Client: The target is a DUF3052 domain-containing protein from Streptomyces.

Target sequence: MSDCGDRLGFTRGQLVLEIGEDDDVDDDVRSSIEQVIGRTLLDEDHEGEVDVVLFWFRLGDGDLADLLMDALGRLADGGRVLLLTPNPGKPGHVDTDEIVGAAPSAGGLAAGTIAAGAWTATRLVRPTAPDARG

Starting minibinder sequence: GLTEREREIVELFYELRRRYRGRITKEHLVEIRREFARRGYGGMTEEEFLYYYELYKRQRAEERRARYRRFFGFYRRFRRRR

In silico complex, binder last:
Amino acid sequence: MSDCGDRLGFTRGQLVLEIGEDDDVDDDVRSSIEQVIGRTLLDEDHEGEVDVVLFWFRLGDGDLADLLMDALGRLADGGRVLLLTPNPGKPGHVDTDEIVGAAPSAGGLAAGTIAAGAWTATRLVRPTAPDARG
Amino acid sequence: GLTEREREIVELFYELRRRYRGRITKEHLVEIRREFARRGYGGMTEEEFLYYYELYKRQRAEERRARYRRFFGFYRRFRRRR
């Protein structure tokens, strides 16, 4: 049984926008996420802010920094992008250095990776204001 | 561009994609090849079939890039830029 939704940090009731769904995504990952959040994943036609953008990205899909900027722009406060890229040796693999390097250009910060089957999930968040004291 | 025959065959992949809840996986390819045979493509070699499957996957990638451009354009138009 896949526990991937729990390991990826999903919680019940989250709004999760899925970008880049296609033939090669991991069905077990998708199903475990839906099981944890208790609803189906939202598709590209969703217009509101979301808690997580689940983004299946392969090398060649476009400019990573530009796409991450748009994905980060979809987040409600405290949200994250979960960028899924194919593992090393798979078609469309993206080096971790490329992801980490693109994150600042997109206005985000890479905050760790988690294995997700044949994919690797990288967490990206908007940085908090360094001097925001409440 | 795709030839007329290539376009026809890629369109058949799209028709069959709908049968598999919008996703073709490796496990479906044997059944898909059988359906090609029923539709008059039974003389297609495995090599030819895999060639057309690669064309279909290339088309999928182009469609993802187009969807990403719509995603970009939509949100960039709504951002106040002057």

Consultant: All structures and binding changes discussed here are computed predictions, not measurements.

Client: The first round makes the binder replacements Arg67→His and Tyr68→Ser in helix 3. Arg67 forms a salt bridge with target Glu44. Tyr68 rests against target Ile19, Gly20, Phe55 and Leu67 and hydrogen-bonds to Asp61. Is this version a better binder than the starting design?

Consultant: No, it is predicted to be poorer. His67 still reaches target Glu44 through a hydrogen bond, but Ser68 only grazes Ile19 and Leu67. Uncovering that hydrophobic patch probably hurts, though the lost salt bridge may too.

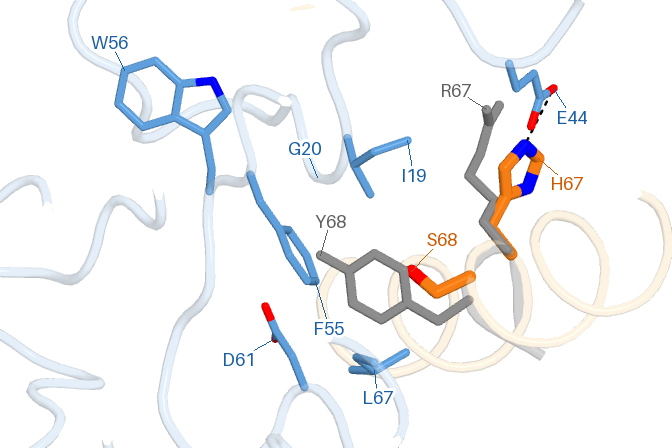
Tyr68→Ser and Arg67→His, with old side chains gray, new ones orange and target residues, including Ile19, Glu44, Phe55 and Leu67, blue. These views use one predicted model apiece and draw its polar contacts as dashes; only those that persist from model to model count as bonds in the text.

Client: Next come Arg23→Lys and Thr25→Ser in a binder loop, with Tyr56→Asp in helix 3. Arg23 pairs with target Glu21 and Asp27, while Thr25 brushes target Asp23 and Tyr56 hydrogen-bonds to it. Any binding penalty?

Consultant: Yes, a large predicted penalty, with no reliable bound arrangement. Target Asp23 may repel the new aspartate, and lysine may not reproduce arginine's bridging.

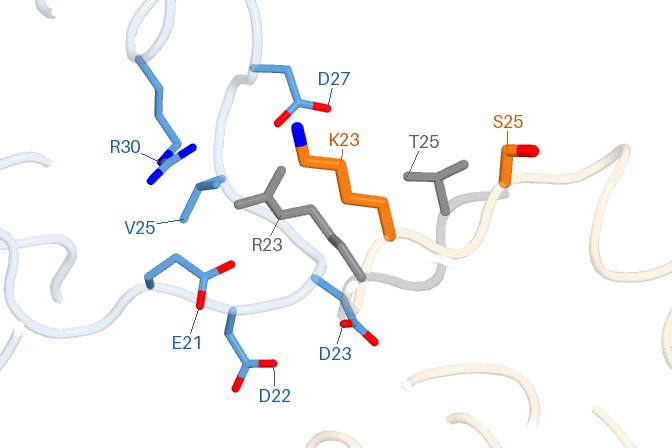
Arg23→Lys and Thr25→Ser, overlaid on the earlier pose near target Glu21, Asp23 and Asp27.

Client: Arg23→Val and Tyr56→Trp come with Phe72→Tyr, in helix 3, where the phenylalanine lies against target Leu67 and Asp70. Which way do they push binding?

Consultant: Sharply downward in the prediction, and the binder cannot be placed with confidence. Valine cannot form arginine's salt bridges, a plausible cause, although either enlarged aromatic side chain might also fit badly.

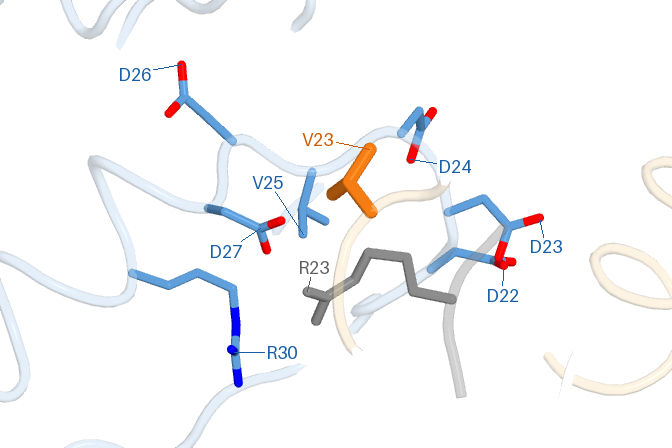
Arg23→Val, superimposed on the earlier pose beside target Asp22, Asp23 and Asp27.

Client: Take Ile24→Leu with Arg65→Ala. The binder's loop residue Ile24 makes a backbone hydrogen bond to target Asp23, and Arg65, in helix 3, leans on target Asp61. What is the predicted consequence?

Consultant: Decline. Leu24 keeps the backbone bond, while Ala65 scarcely reaches target Asp61. Altered loop packing or the diminished contact could matter, but the contacts do not settle it.

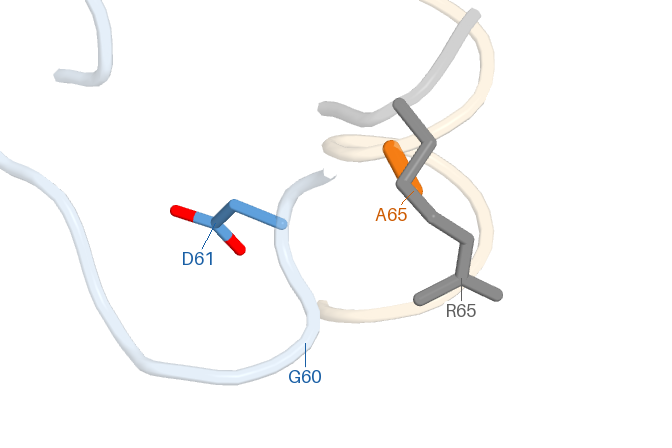
Arg65→Ala beside target Gly60 and Asp61.

Client: Helix 3 now takes Arg64→Asp, Arg65→Tyr and Phe71→Asn. Arg64 bridges target Asp22 and Asp61, and Phe71 lightly touches target Ile19 and Arg74. Is this tolerated without loss of affinity?

Consultant: No, much of the predicted affinity is lost, and the new contacts are uncertain. Putting a negative charge between the target's aspartates is the likeliest problem, though it is not isolated here.

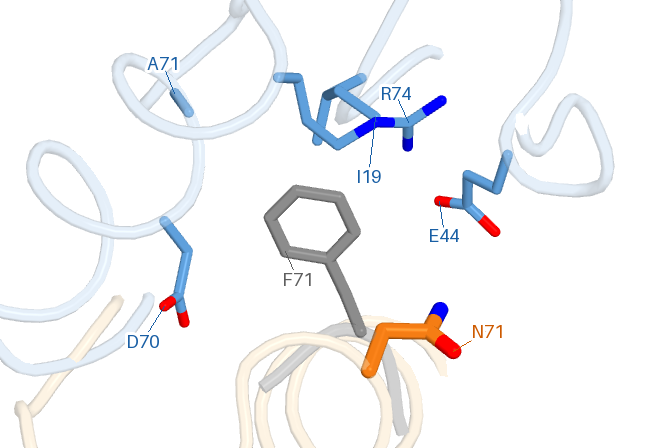
Phe71→Asn, overlaid on the earlier pose near target Ile19, Glu44 and Arg74.

Client: Arg23→Gly and Arg65→Glu remove the arginines by target Asp27 and Asp61, and Arg79→Leu, in helix 4, removes one that skims target Gly73. How does this variant bind compared with the running best?

Consultant: It is predicted to bind far more weakly, with no dependable pose. Stripping positive charge probably suits this acidic surface poorly, and glycine may loosen the loop.

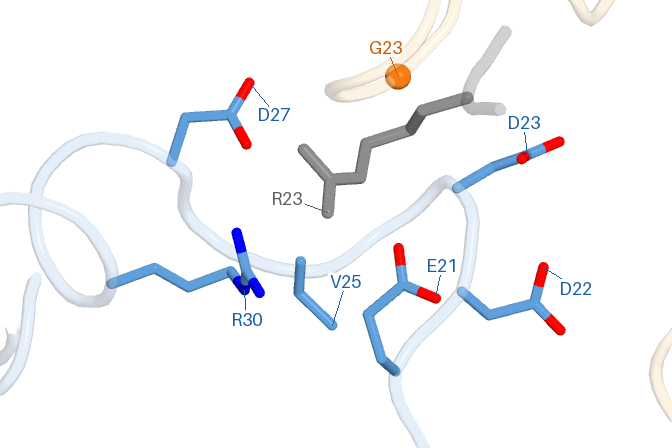
Arg23→Gly, set on the earlier pose beside target Glu21, Asp23 and Asp27.

Client: Arg64→Asp returns with Phe72→Asn, changing the bridge to target Asp22 and Asp61 and the ring on target Leu67. Is this a better binder?

Consultant: No, it is modelled as far poorer, and its placement is unresolved. Charge repulsion and lost hydrophobic packing are both reasonable explanations.

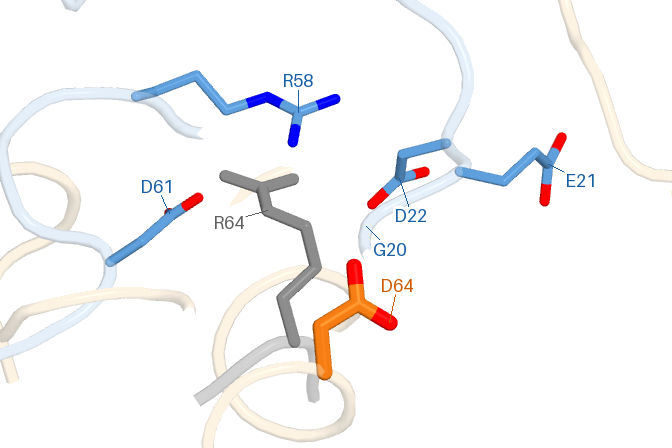
Arg64→Asp, overlaid on the earlier pose among target Asp22, Arg58 and Asp61.

Client: What about Arg65→Ile, by target Asp61, with Tyr75→Asp? Tyr75, in helix 4, lies against target Arg74 and hydrogen-bonds to the backbone of target Glu47. Any penalty?

Consultant: Yes, a predicted penalty. Ile65 still touches target Asp61, and binder Arg64 gains contact with target Gly20, but Asp75 finds no lasting partner. Losing the tyrosine's contacts may be the cost.

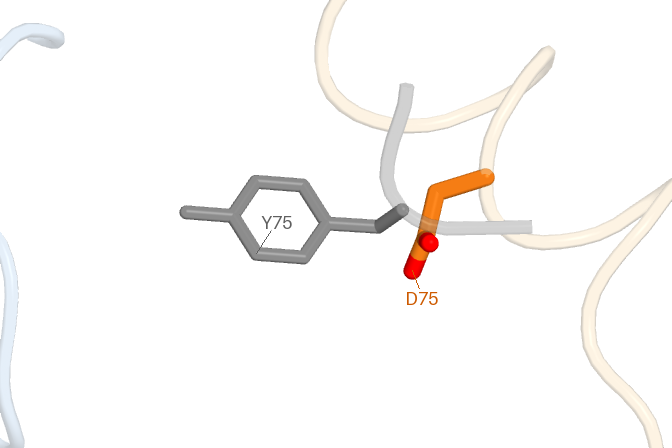
Tyr75→Asp, with the old binder overlaid on the new pose and no target residue near enough to draw.

Client: Ile24→Arg changes the residue whose backbone holds target Asp23, and Phe72→Asn again takes the ring off target Leu67. In which direction does binding move?

Consultant: Steeply downward, as computed, leaving no trustworthy pose. Both variants carrying Asn72 fare badly, which suggests the ring matters, but each includes another replacement.

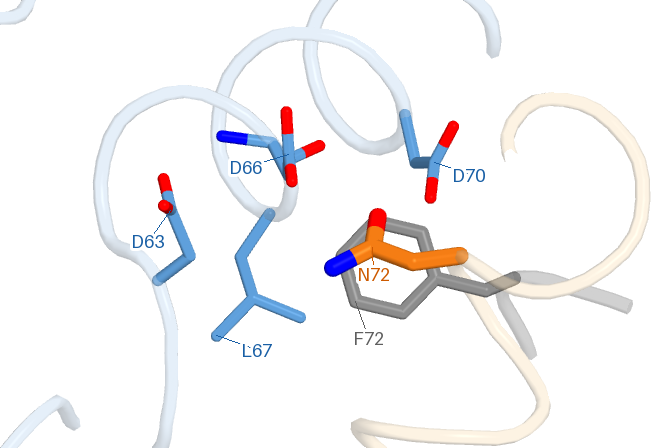
Phe72→Asn near target Asp66, Leu67 and Asp70.

Client: Arg23→Lys and Arg64→Tyr alter the salt bridges to target Glu21, Asp22, Asp27 and Asp61. With them comes Arg70→Asn, at a helix 3 position lacking a steady partner. The consequence, briefly?

Consultant: A large predicted decline, with the binder's position uncertain. The binder may need arginine's broad, charged tip at 23, 64 or both to span neighbouring carboxylates.

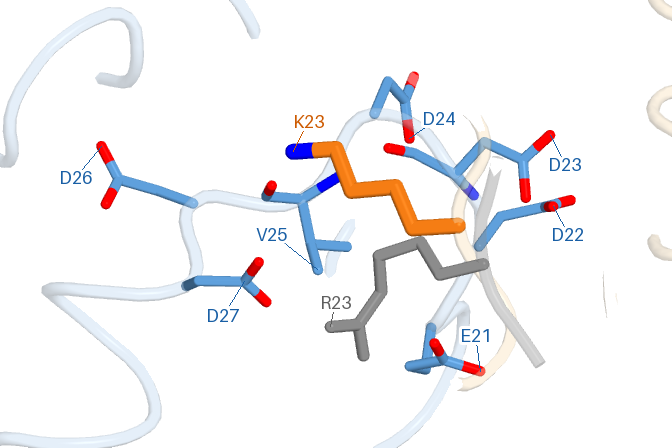
Arg23→Lys, superimposed on the earlier pose near target Glu21, Asp22 and Asp27.

Client: Ala66→Glu changes a helix 3 residue that makes no consistent target contact. Is it tolerated?

Consultant: Yes, with predicted affinity about unchanged. Glu66 also stays clear of the target, probably why its charge does no harm. The starting design remains the running best.

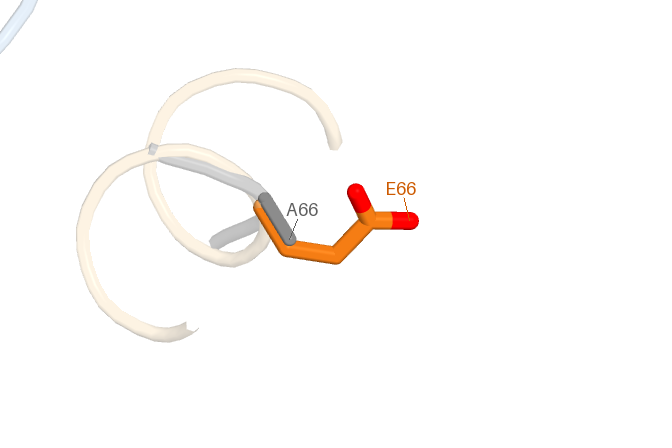
Ala66→Glu, with no target residue close enough to show.

Client: Arg70→Leu, alone, replaces that unpartnered arginine in helix 3. How does it compare with the running best?

Consultant: It is expected to bind about as well. Leu70 has no steady partner either, so this charge seems dispensable here. The replacement is not kept.

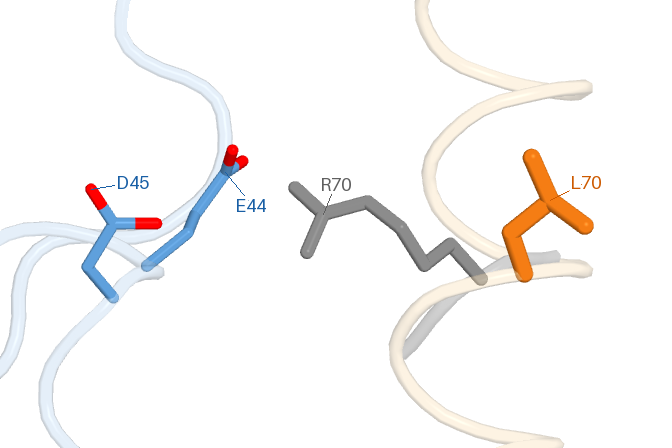
Arg70→Leu near target Glu44 and Asp45.

Client: Next is Arg60→Gln in helix 3, where the arginine lies against target Asp22 in a salt bridge. Is this version better?

Consultant: No, it is predicted to be far poorer, with no convincing pose. This time one replacement is responsible. Glutamine is polar but neutral, so the charge pairing with target Asp22 appears central.

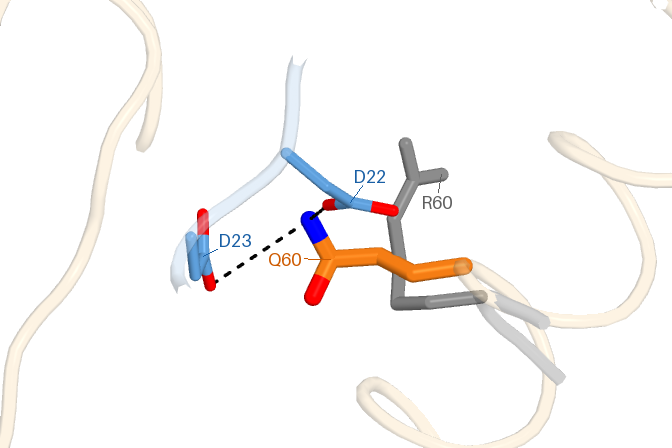
Arg60→Gln beside target Asp22 and Asp23.

Client: Arg65→Trp also comes alone, replacing the side chain resting on target Asp61. Does it carry a penalty?

Consultant: Yes, a heavy one in the prediction, and no contacts can be assigned reliably. The bulky ring may crowd the target loop around Asp61. That would fit the milder losses in variants with alanine or isoleucine here.

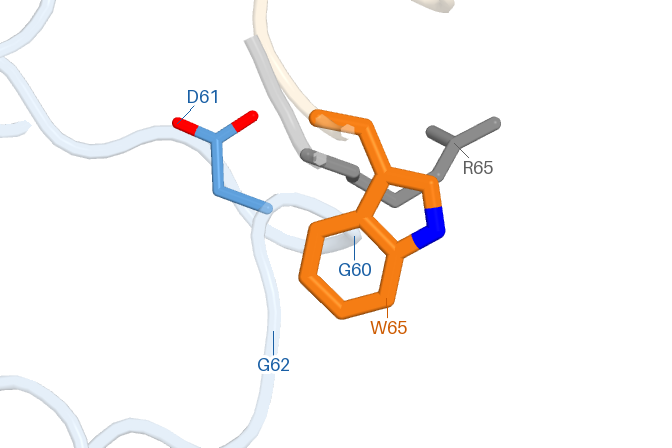
Arg65→Trp near target Gly60, Asp61 and Gly62.

Client: Thr25→Lys changes the loop residue that only brushes target Asp23. Which way does it push binding?

Consultant: Strongly upward, by prediction. Lys25 forms a salt bridge with target Asp27 and hydrogen-bonds to the backbone of target Asp23 and Val25. Its long, positive side chain apparently reaches oxygens that threonine cannot. This becomes the running best.

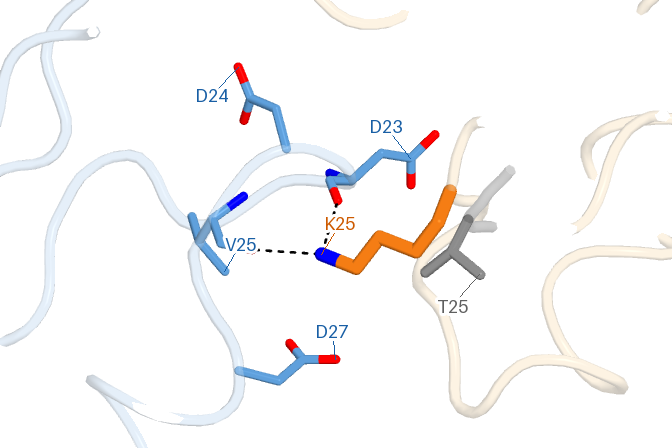
Thr25→Lys beside target Asp23, Val25 and Asp27.

Client: Onto that design go Ile24→Lys and Tyr56→His, both at contacts with target Asp23, and Tyr68→Gln, over the patch around target Phe55. The consequence, in brief?

Consultant: A steep computed decline. The binder sits differently: Lys24 and His56 have no stable target contact, and Gln68 hydrogen-bonds to target Ser31 instead. Losing both aromatic anchors plausibly contributes, but the replacements cannot be separated.

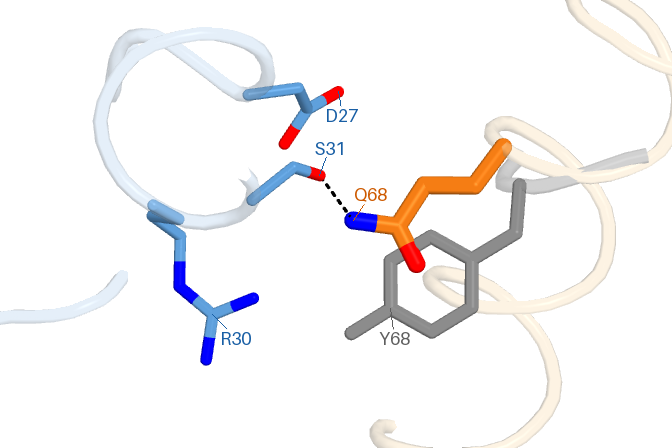
Tyr68→Gln, with the old binder overlaid on the new pose near target Asp27, Arg30 and Ser31.

Client: Now Gly1→Ser, at the binder's non-contacting tip, joins Phe71→Ala. In the running best, Phe71 sits against target Ile19, Glu44 and Arg74. Is the pair tolerated?

Consultant: Yes, and predicted affinity even improves. Ser1 stays unengaged, while binder Ala71 touches target Glu44 and makes a backbone hydrogen bond to target Arg74. Binder Phe72 gains packing against target Ala71 and Arg74, and binder Arg67 pairs with target Glu21. The smaller side chain may let the helix settle closer. Both replacements carry forward.

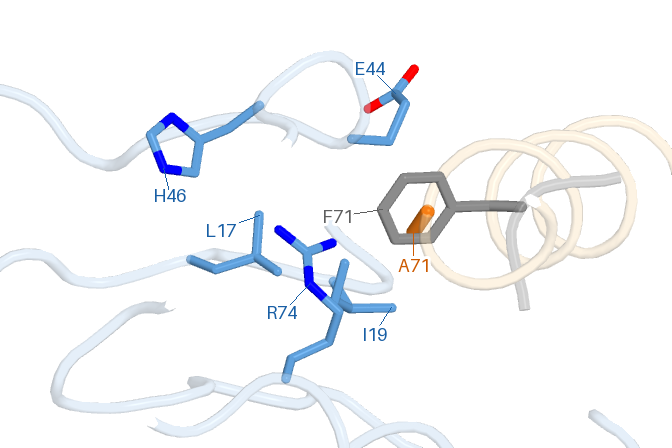
Phe71→Ala among target Ile19, Glu44 and Arg74.

Client: Helix 3 then takes Glu62→Lys, Arg65→Ala and Tyr68→Phe. Glu62 has no regular partner, Arg65 touches target Asp61, and Tyr68 hydrogen-bonds to that aspartate while covering the hydrophobic patch. How does this bind compared with the running best?

Consultant: More tightly, as modelled, so all three are kept. Phe68 retains the packing without the hydrogen bond, binder Phe72 now reaches target Phe55, and neither Lys62 nor Ala65 holds a steady contact. The ring seems to matter more than its hydroxyl, and Lys62 may complement the target's negative charge, but none earns the credit alone.

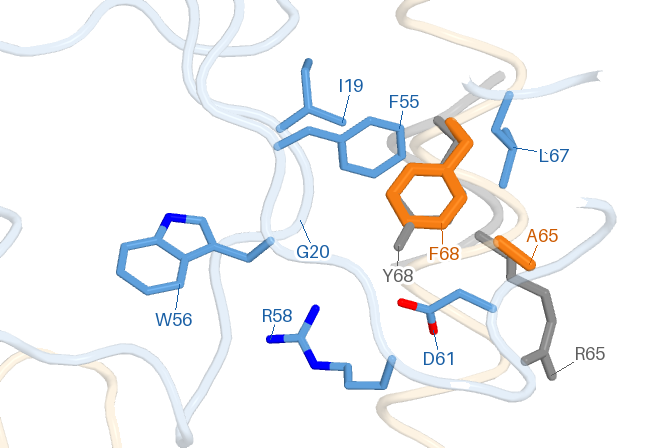
Tyr68→Phe and Arg65→Ala near target Ile19, Phe55, Asp61 and Leu67.

Client: Which design is best overall?

Consultant: That one, predicted to bind far better than the start through a confidently modelled interface. It carries Gly1→Ser, Thr25→Lys, Glu62→Lys, Arg65→Ala, Tyr68→Phe and Phe71→Ala.

Its sequence is: SLTEREREIVELFYELRRRYRGRIKKEHLVEIRREFARRGYGGMTEEEFLYYYELYKRQRAKERAARFRRAFGFYRRFRRRR

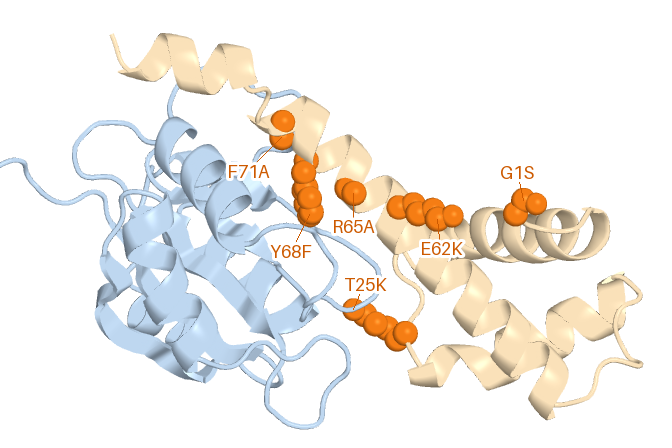
The final complex, with the target pale blue, the binder pale orange and side chains that differ from the start as orange spheres.

Client: What does this target want from a binder?

Consultant: The predictions favor long, positive side chains facing the target's acidic stretch from Glu21 to Asp27. The evidence is clearest for binder Lys25 and Arg60, while Arg17, Arg23 and Arg64 add salt bridges, and Tyr56 and the Ile24 backbone supply hydrogen bonds. They also favor phenylalanines at binder positions 68 and 72 over target Ile19, Phe55 and Leu67, apparently helped by a small residue at binder position 71. Binder positions 66 and 70 look permissive.

They disfavor neutral glutamine at binder position 60 and bulky tryptophan at 65. Judging from combined replacements, they also disfavor losing Arg23 or Arg64, placing acids at 56, 64 or 75, and trading the rings at 68 or 72 for smaller polar side chains.